A tryptophan on a beta strand lay within the site examined on the target, bis(5'-nucleosyl)-tetraphosphatase [asymmetrical] from the Parcubacteria group. The binder was an antibody Fv. Every structure and binding outcome described here was computed, and none was measured.

Target sequence: MKVKSCGIIPVLKQNNKIKFLLIQHQAGHWAFPKGGVEQGETEAETAKRELREETGIKDFKTLNDIYFTEKYSFEKDGKKYDKMVRYFLAWVRNSEVKLLKSELQNYRWLEYAEAIKLITYEDAKNILRQVNKYLIQ

Starting Fv: VH: EVQLVQSGAEVKKPGASVKVSCKASGYTFTLSVIHWVRQAPGQGLEWIGYIQAQTGATTYRRKFQGRVTMTADTSTSTVYMELSSLRSEDTAVYYCARDNRLTLPWKYWGQGTLVTVSS VL: DVQVTQSPSSLSASVGDRVTITCRSSQSVSNNPFENYASWYLHKPGKAPQLLIYEISTRASGVPDRFSGSGSGTDFTLTISSLQPEDFATYYCQQASYTSSTFGQGTKVEIK

Predicted starting complex, target first:
């Protein structure tokens, strides 16, 4: 079975430093905002909707539709799933966040070095490594 | 490290087309925007447009709409700019430039390609 | 369309002089990537343009300290505090957004 999620890695420029937004799920893990594609949505539309819903961030601009993709497989209830997560980048205007408290408990704006340490899962760390490589080229 | 290497000089007659290449290295090609800029003799820098290498999406300055086509070939990390219906006023040096809009906008440029349009 | 007016179109100067070049954009510029931003380039015949300043006042890596940028609103300025022999060139300002770019017409800095 194939499952697709899309998200935005929010990027803030503050005092000439680049910071990334991480959110903490109620279950405790730290990740980027993302969610499932709904019928009739493009990937970009999904990513923008999930950013707004999870963080309240409405004032952002995507970076030329540049995206990063992770793919992995898992099993649940005896079924095999192939998951793809596609992340876009966006500048955000400021650091204001209003979390969807039913799903999320905390957030942090962090520079790369601290963000890479805080992310829970290796697949998302690999995404941030690719993003950072893009930024320093 | 980051390099943009352009194709060599071209001589064309009025009404012909020219296709200039820009080969990128030293960074992740699919995550870039490449701009094209020209400078005619005795004139300033003139922006032509850009292409997003990953998607092939383009934006052209209105002046060039209908005469310019930009493409990207991810297998060779190369972008192309084709200008058609050439006139003598299209004689210029054509540059490609990489745009990383987060940290280093337009730091890296190709060496330039002289296109001469003469009767 | 954004209009960018650069002044002066040329100037004569000696090594050691302080040089100031100004640009005015029809739209406001800032160091915020949400808005139009301003850059400065040096250009010599036979060479590619060289980025000097971006986001109004941020010096590109490898650019000497004698180059500085400033500005607010629609006006922005490049200053060369003490002109060197290698600085005789044509300078361009640029206003840019994520969808378009406009260069000023250039300022030729010549040896007196």
């Amino acid at each position: 079975m194939k499952v697709k999620s899309c998200g935005i890695i929010p990027v803030l420029k503050q005092n000439n430093k680049i910071k990334f937004l991480l959110i903490q799920h109620q279950a405790g893990h730290w990740a980027f905002p993302k969610g499932g594609v709904e019928q009739g949505e493009t990937e970009a539309e999904t990513a923008k909707r999930e950013l707004r819903e999870e963080t309240g961030i409405k004032d952002f601009k995507t970076l030329n539709d540049i995206y990063f993709t992770e793919k992995y497989s898992f099993e649940k209830d005896g079924k095999k799933y192939d998951k793809m997560v596609r992340y876009f980048l966006a500048w955000v205007r400021n650091s204001e966040v209003k979390l969807l408290k039913s799903e999320l408990q905390n957030y942090r704006w962090l520079e790369y070095a601290e963000a890479i340490k805080l992310i829970t899962y290796e697949d998302a760390k690999n995404i941030l490594r690719q993003v950072n490589k893009y930024l320093i080229q | 490290e980051v390099q943009l290497v352009q194709s060599g000089a071209e001589v064309k007659k009025p009404g012909a087309s020219v296709k200039v290449s820009c080969k990128a290295s030293g960074y992740t090609f699919t995550l870039s925007v490449i701009h094209w800029v020209r400078q005619a003799p005795g004139q300033g820098l003139e922006w032509i447009g850009y292409i997003q290498a990953q998607t092939g999406a383009t934006t052209y300055r209105r002046k060039f709409q209908g005469r310019v086509t930009m493409t990207a070939d991810t297998s060779t990390s190369t972008v192309y700019m084709e200008l058609s219906s050439l006139r003598s006023e299209d004689t210029a040096v054509y540059y490609c430039a990489r745009d990383n809009r987060l940290t280093l906008p337009w730091k890296y440029w190709g060496q330039g390609t002289l296109v001469t349009v003469s009767s | 369309d954004v209009q960018v007016t650069q002044s002066p179109s040329s100037l004569s100067a000696s090594v050691g002089d302080r040089v100031t070049i100004t640009c005015r954009s029809s739209q406001s510029v800032s160091n915020n990537p949400f808005e139009n931003y301003a850059s400065w380039y040096l250009h010599k015949p036979g060479k590619a343009p060289q980025l000097l300043i971006y986001e109004i006042s941020t010096r590109a890596s490898g650019v000497p300290d004698r180059f500085s940028g400033s500005g607010s609103g629609t006006d922005f300025t490049l200053t060369i505090s003490s002109l060197q022999p290698e600085d005789f060139a044509t300078y361009y300002c640029q206003q840019a957004s994520y969808t378009s770019s406009t260069f000023g017409q250039g300022t030729k800095v010549e040896i007196k």

Binder residues are marked HC (heavy chain) or LC (light chain), and unmarked residues belong to the target. Numbering is sequential along each chain. Each round modified the template, the best design so far, beginning with the starting Fv.

Round 1 tested HC G26L + LC F34H. The glycine grazed Q137, while the phenylalanine lay against D59, F60, K61, W91, V92 and R93, its backbone hydrogen-bonded to K61. Predicted binding was reduced, and no reliable complex emerged. The more polar histidine may have suited this partly aromatic patch poorly.

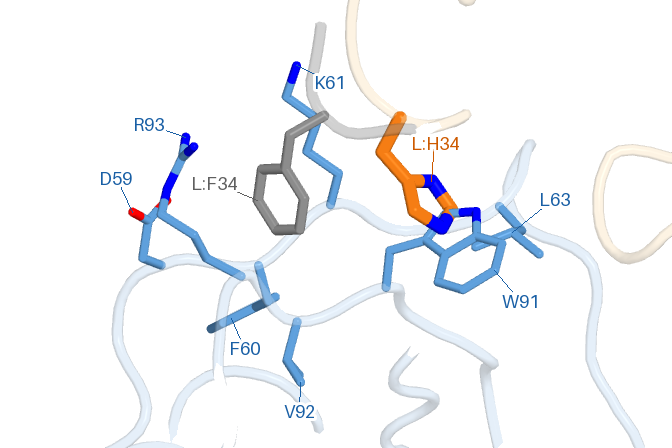
LC F34H is overlaid on the earlier pose near F60, W91 and R93, with the old side chain gray, the new one orange and target residues blue. Throughout, dashed lines are the polar contacts of just the one model drawn; the text counts only contacts that most of the models share.

Round 2 combined HC Q54L + LC F34H, again replacing the phenylalanine beside W91, along with a glutamine that touched Y67 and hydrogen-bonded to its backbone. Computed binding went down sharply, leaving the pose uncertain. Leucine has no side-chain hydrogen-bonding group, which may have compounded any cost of the histidine.

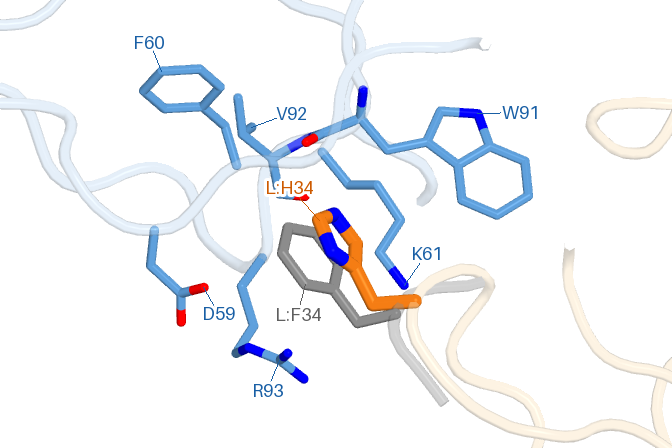
LC F34H is shown with F60, K61 and W91.

Round 3 introduced HC Y27W + HC L31M + HC R98H + LC E35R. HC Y27 and HC R98 contacted the terminal Q137, the arginine bonding to its backbone. HC L31 rested on I66, F68 and Y134, and LC E35 brushed K61 and R93. The variant was a far poorer predicted binder and could not be placed reliably. Histidine may have been too short to reach Q137, and the new arginine may have been repelled by K61 and R93.

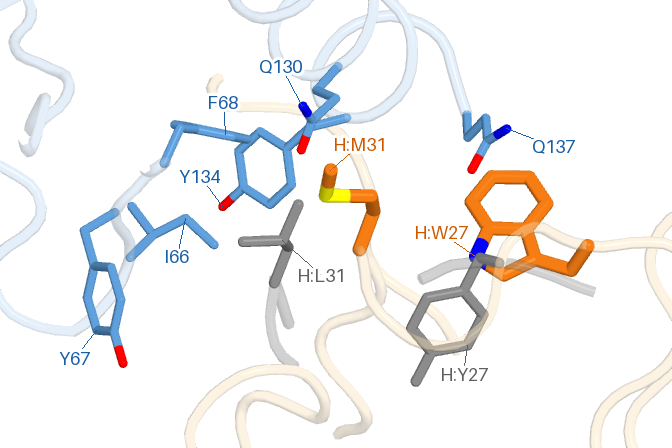
HC Y27W + HC L31M appear near F68, Y134 and Q137.

In round 4, HC Q54M + HC N100H replaced amides that hydrogen-bonded to the target backbone, the first at Y67 and the second at Y134, L135 and Q137. The pair came out behind in the prediction. No dependable pose was available, but disruption of those bonds was a plausible cause.

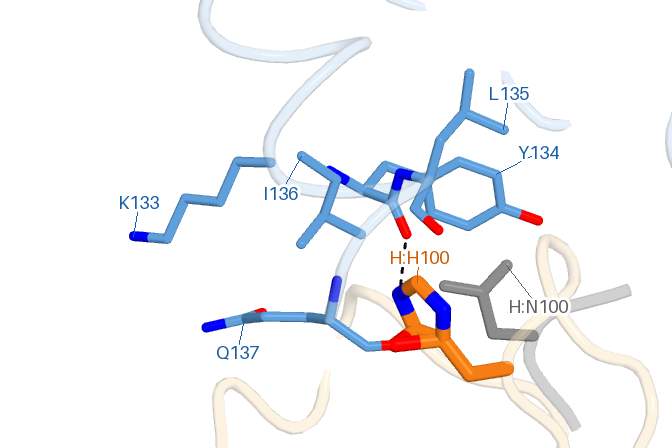
HC N100H is shown beside Y134, L135 and Q137.

Round 5, HC L31S + LC E55T, changed the leucine on I66, F68 and Y134 and a glutamate salt-bridged to K13. The variant was predicted to bind worse, with its contacts unresolved. Less nonpolar surface, loss of the charge, or both could have been responsible.

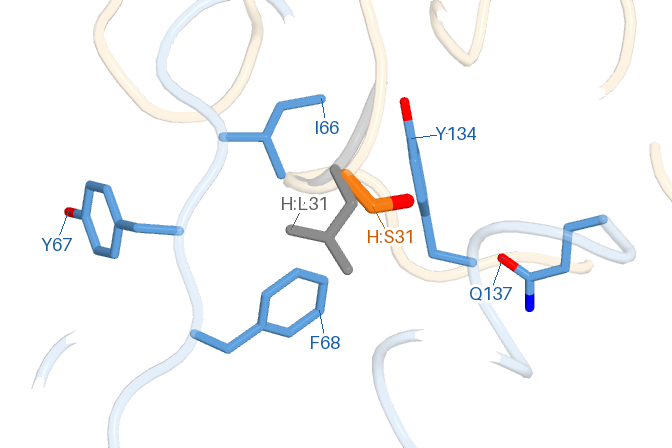
HC L31S is superimposed on the earlier pose near I66, F68 and Y134.

Round 6 applied HC Q54F + HC R98N + HC L102F + LC T58Y. The glutamine and arginine bonded to the backbones of Y67 and Q137, respectively. HC L102 nestled among L63, W91, Y134 and L135, while LC T58 had no persistent contact. Computed binding went down, and no pose was trustworthy. Lost hydrogen bonds or crowding by the new rings may have contributed.

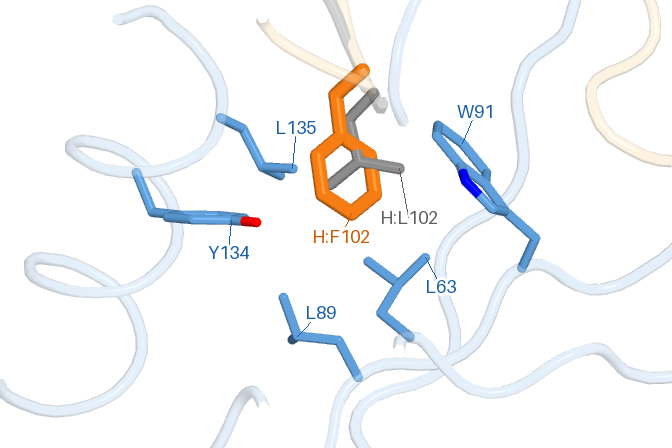
HC L102F appears among L63, W91, Y134 and L135.

Round 7 tested HC V33T + LC F34L + LC E35D. The valine touched N64, the phenylalanine covered the W91 patch, and the glutamate skimmed K61 and R93. Predicted binding was improved, and this variant became the template. LC D35 formed a salt bridge with R93, LC L34 kept the patch contacts apart from K61, and HC T33 only grazed N64. The shorter acid probably presented its charge better to R93 while leucine preserved nonpolar contact, although no substitution was tested alone.

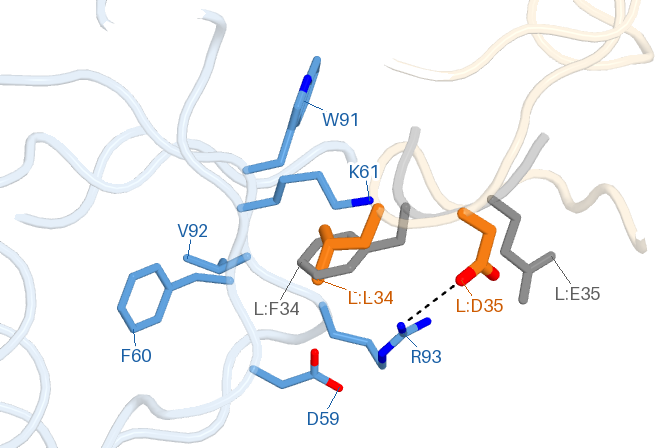
LC F34L + LC E35D are shown with F60, W91 and R93.

In round 8, HC N100Y + LC P33L + LC D35Q altered an asparagine bonded to the Y134 backbone, a proline against W91 and the aspartate paired with R93. The design came out far behind in the prediction, without a credible pose. Neutralizing the aspartate presumably weakened attraction to R93, and the other replacements may have been too bulky.

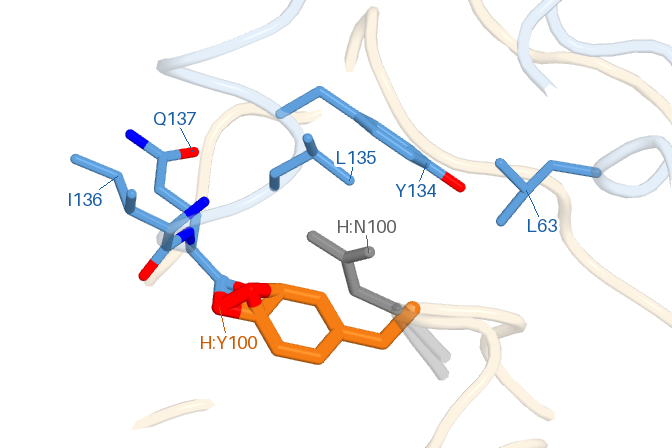
HC N100Y is drawn near Y134, L135 and Q137.

Round 9 made HC L31V + HC R98L + HC N100L. The leucine contacted F68 and Y134, while the arginine and asparagine bonded to the backbones of Q137 and Y134, respectively. Predicted binding was reduced, and the interface was uncertain. Aliphatic side chains cannot supply those hydrogen bonds, and valine may have fallen short of the aromatic rings.

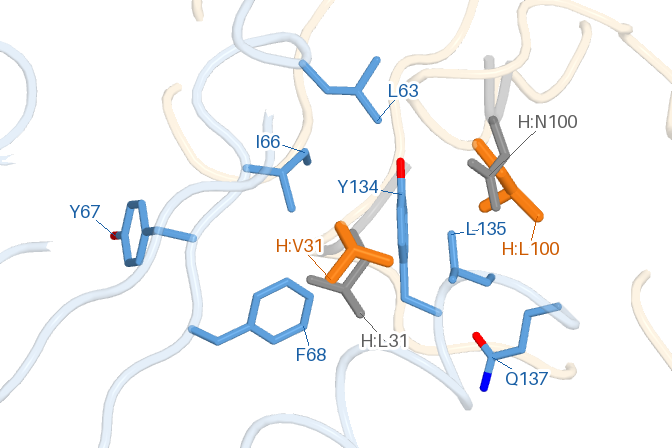
HC L31V + HC N100L are overlaid on the earlier pose near F68, Y134 and Q137.

Round 10 paired HC Q52N + LC N32D, changing a glutamine against I66 and an asparagine in marginal contact with R93. The variant was predicted to bind much worse and gave no reliable complex. Shortening the glutamine may have cost the I66 contact, but the contacts did not explain so large a drop.

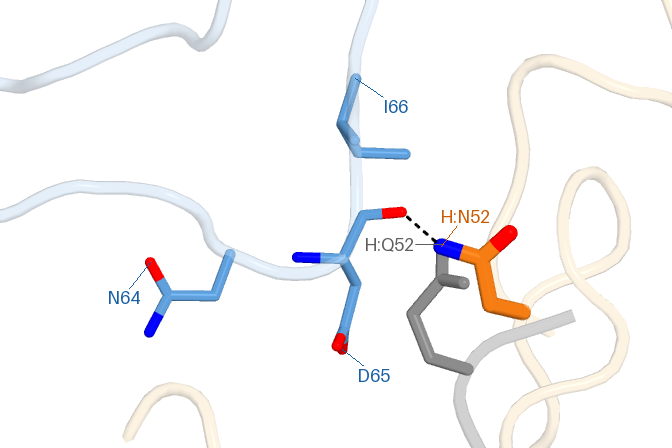
HC Q52N appears with N64, D65 and I66.

Round 11 introduced HC L31Y + HC P105K + LC N32D + LC A96S. The leucine lay on F68 and Y134, the asparagine brushed R93, and the other two made no lasting contact. Computed binding went up substantially, and all four were carried forward. HC Y31 spread across Q130, K133, Y134 and Q137, and LC D32 formed a salt bridge with R93. HC K105 and LC S96 remained unengaged. Elsewhere, HC Y50 gained a hydrogen bond to D65 and HC Q54 reached I66, while HC T103 lost its bond to the L135 backbone. Broader coverage of the helix and added charge pairing were plausible contributors. LC N32D was evidently tolerable in this combination, which pointed toward HC Q52N as the liability in round 10.

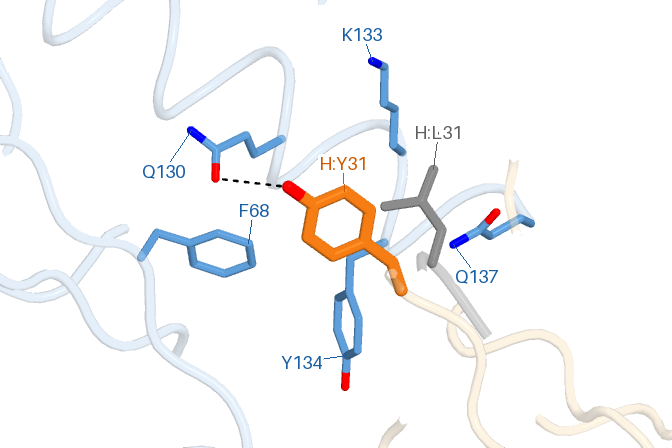
HC L31Y is shown near Q130, K133 and Y134, with the old binder laid onto the new pose.

Round 12 tested HC Y31L + HC Y50R + LC E55D, replacing the tyrosine along the helix, the tyrosine bonded to D65 and the glutamate paired with K13. The result was a poorer predicted binder, even though HC R50 formed a salt bridge with D65 and LC D55 kept the one with K13. HC L31 touched only F68 and Y134, and contacts of HC Q54 with I66, HC L102 with I18 and LC L34 with D59 disappeared. The added charge pair apparently did not offset the lost packing.

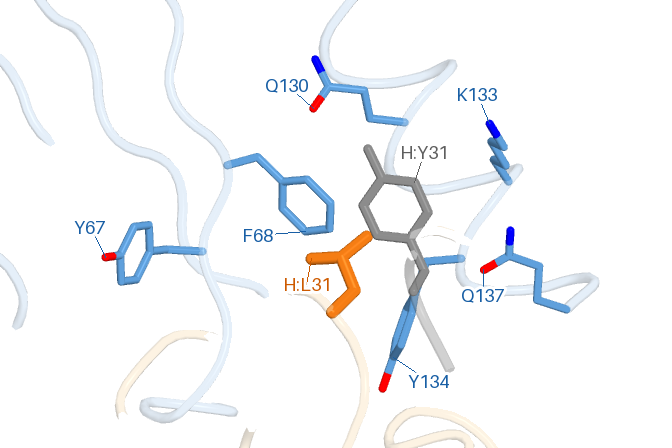
HC Y31L is drawn with F68, Q130, K133 and Y134.

Round 13 applied HC N100L + HC W106Y. In this template the asparagine only skimmed L135, I136 and Q137, and the tryptophan had no stable target contact. The variant came out ahead in the prediction and became the template. HC L100 grazed Q137, HC Y106 stayed unengaged, and HC R98 lost its packing against Q137 but kept the hydrogen bond. These contacts did not explain the gain. Unlike in round 9, however, the asparagine had no hydrogen bond to the target to lose, which may have made leucine acceptable.

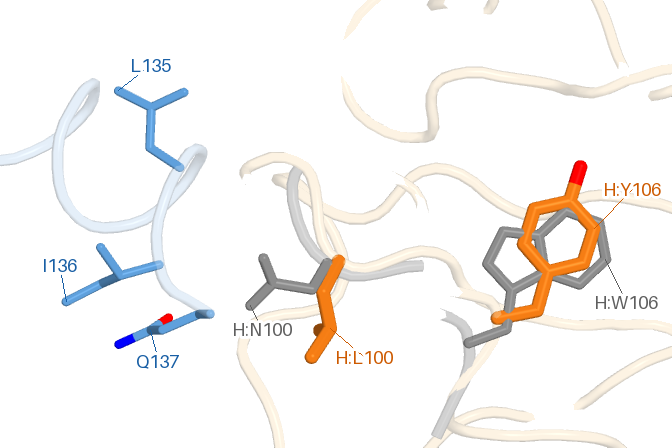
HC N100L + HC W106Y appear with L135, I136 and Q137.

In round 14, HC T28S + HC Y31K + HC R98S changed the threonine and arginine hydrogen-bonded to Q137 and the tyrosine covering F68, Q130, K133 and Y134. Predicted binding was greatly reduced, and the binder could not be positioned with confidence. Lysine probably brought a like charge near K133 in place of a flat ring, and serine likely lacked the arginine's reach.

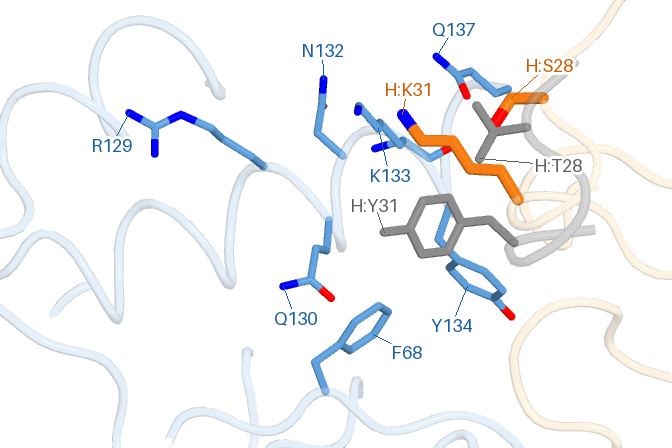
HC T28S + HC Y31K are overlaid on the earlier pose near K133, Y134 and Q137.

Round 15 made LC P33T + LC D35S, at the proline touching K13 and W91 and an aspartate paired with R93. Computed binding went down. LC T33 kept the proline's contacts and added hydrogen bonds to the backbones of K13 and V92, but LC S35 no longer engaged the target. HC Y50 switched its hydrogen bond from D65 to N64, and HC T55 lost its bond to D65 and its contact with Y67. The lost salt bridge and these shifts seemed to outweigh the new bonds.

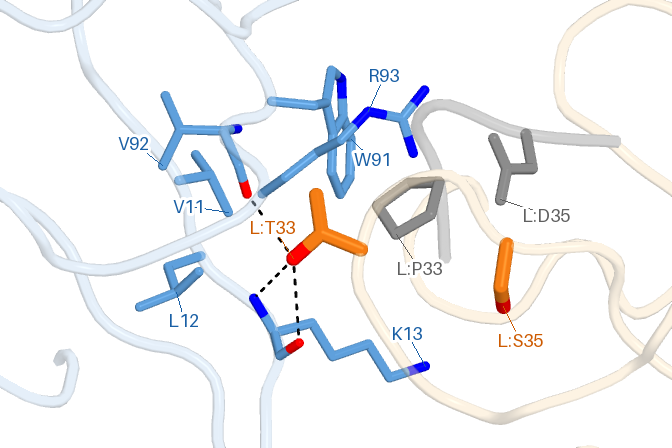
LC P33T + LC D35S are shown with K13, W91, V92 and R93.

Round 16 combined HC Y31S + HC T55V + LC L34Y + LC Y37D. HC Y31 covered the helix, and HC T55 bonded to the D65 backbone while touching I66 and Y67. LC L34 occupied the W91 patch, and LC Y37 hydrogen-bonded to K13. The variant was predicted to bind far worse, with no dependable pose. Possible causes included the lost ring on the helix, the missing threonine hydroxyl and a poor fit of tyrosine beside W91.

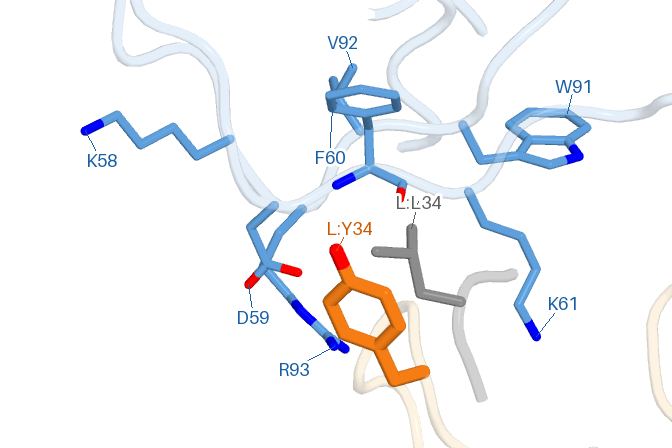
LC L34Y is superimposed on the earlier pose near D59, F60 and W91.

Round 17 tested HC T55Q + LC L34Q + LC Y98F. The threonine bonded to the D65 backbone, the leucine lay against F60 and W91, and the tyrosine touched L63 and hydrogen-bonded to W91. Computed binding went down steeply, and the new contacts could not be established. Glutamine may have been too long at HC position 55 or too polar at LC position 34, and phenylalanine lacked the hydroxyl for bonding to W91.

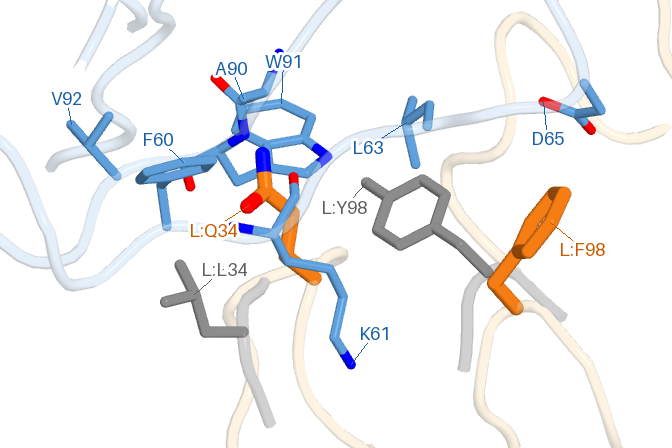
LC L34Q + LC Y98F are overlaid on the earlier pose near F60, L63 and W91.

The best design was the round 13 template, which had a confidently modelled interface and was predicted to bind far better than the starting Fv. It carried HC L31Y + HC V33T + HC N100L + HC P105K + HC W106Y and LC N32D + LC F34L + LC E35D + LC A96S.

Final Fv: VH: EVQLVQSGAEVKKPGASVKVSCKASGYTFTYSTIHWVRQAPGQGLEWIGYIQAQTGATTYRRKFQGRVTMTADTSTSTVYMELSSLRSEDTAVYYCARDLRLTLKYKYWGQGTLVTVSS VL: DVQVTQSPSSLSASVGDRVTITCRSSQSVSNDPLDNYASWYLHKPGKAPQLLIYEISTRASGVPDRFSGSGSGTDFTLTISSLQPEDFATYYCQQSSYTSSTFGQGTKVEIK

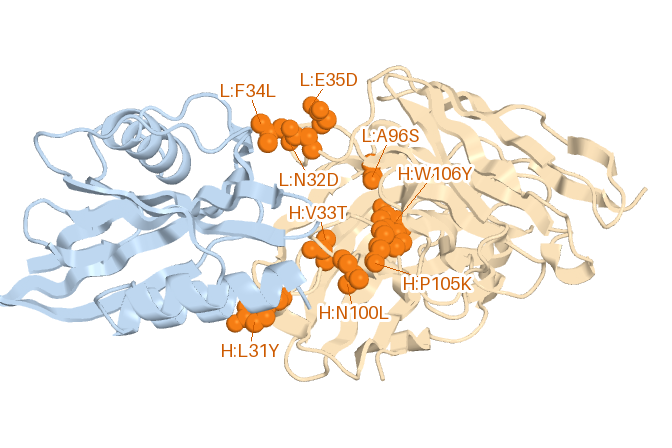
The final complex is shown with the target pale blue, the binder pale orange and side chains that differ from the start as orange spheres.

Because substitutions were always made in groups, preferences at single positions remained inferences. Around W91, the predictions favored nonpolar contact from LC P33 and LC L34, with a hydrogen-bonding ring at LC Y98. Nearby positive charges were met by acids, LC D32 and LC D35 for R93 and LC E55 for K13, which also bonded to LC Y37. On the heavy chain, the favored features were a broad ring at HC Y31 against the helix, a leucine at HC position 102 among I18, W91 and L135, and arginines at HC R98 and HC R101 bonding to Q137 and Y134. Neutral polar side chains at HC Y50, HC Q52, HC Q54 and HC T55 lined the loop from D65 to Y67. The predictions disfavored combinations that put polar groups at LC position 34, removed an acid facing R93 or K13, or replaced HC Y31, HC R98 or the residues lining that loop.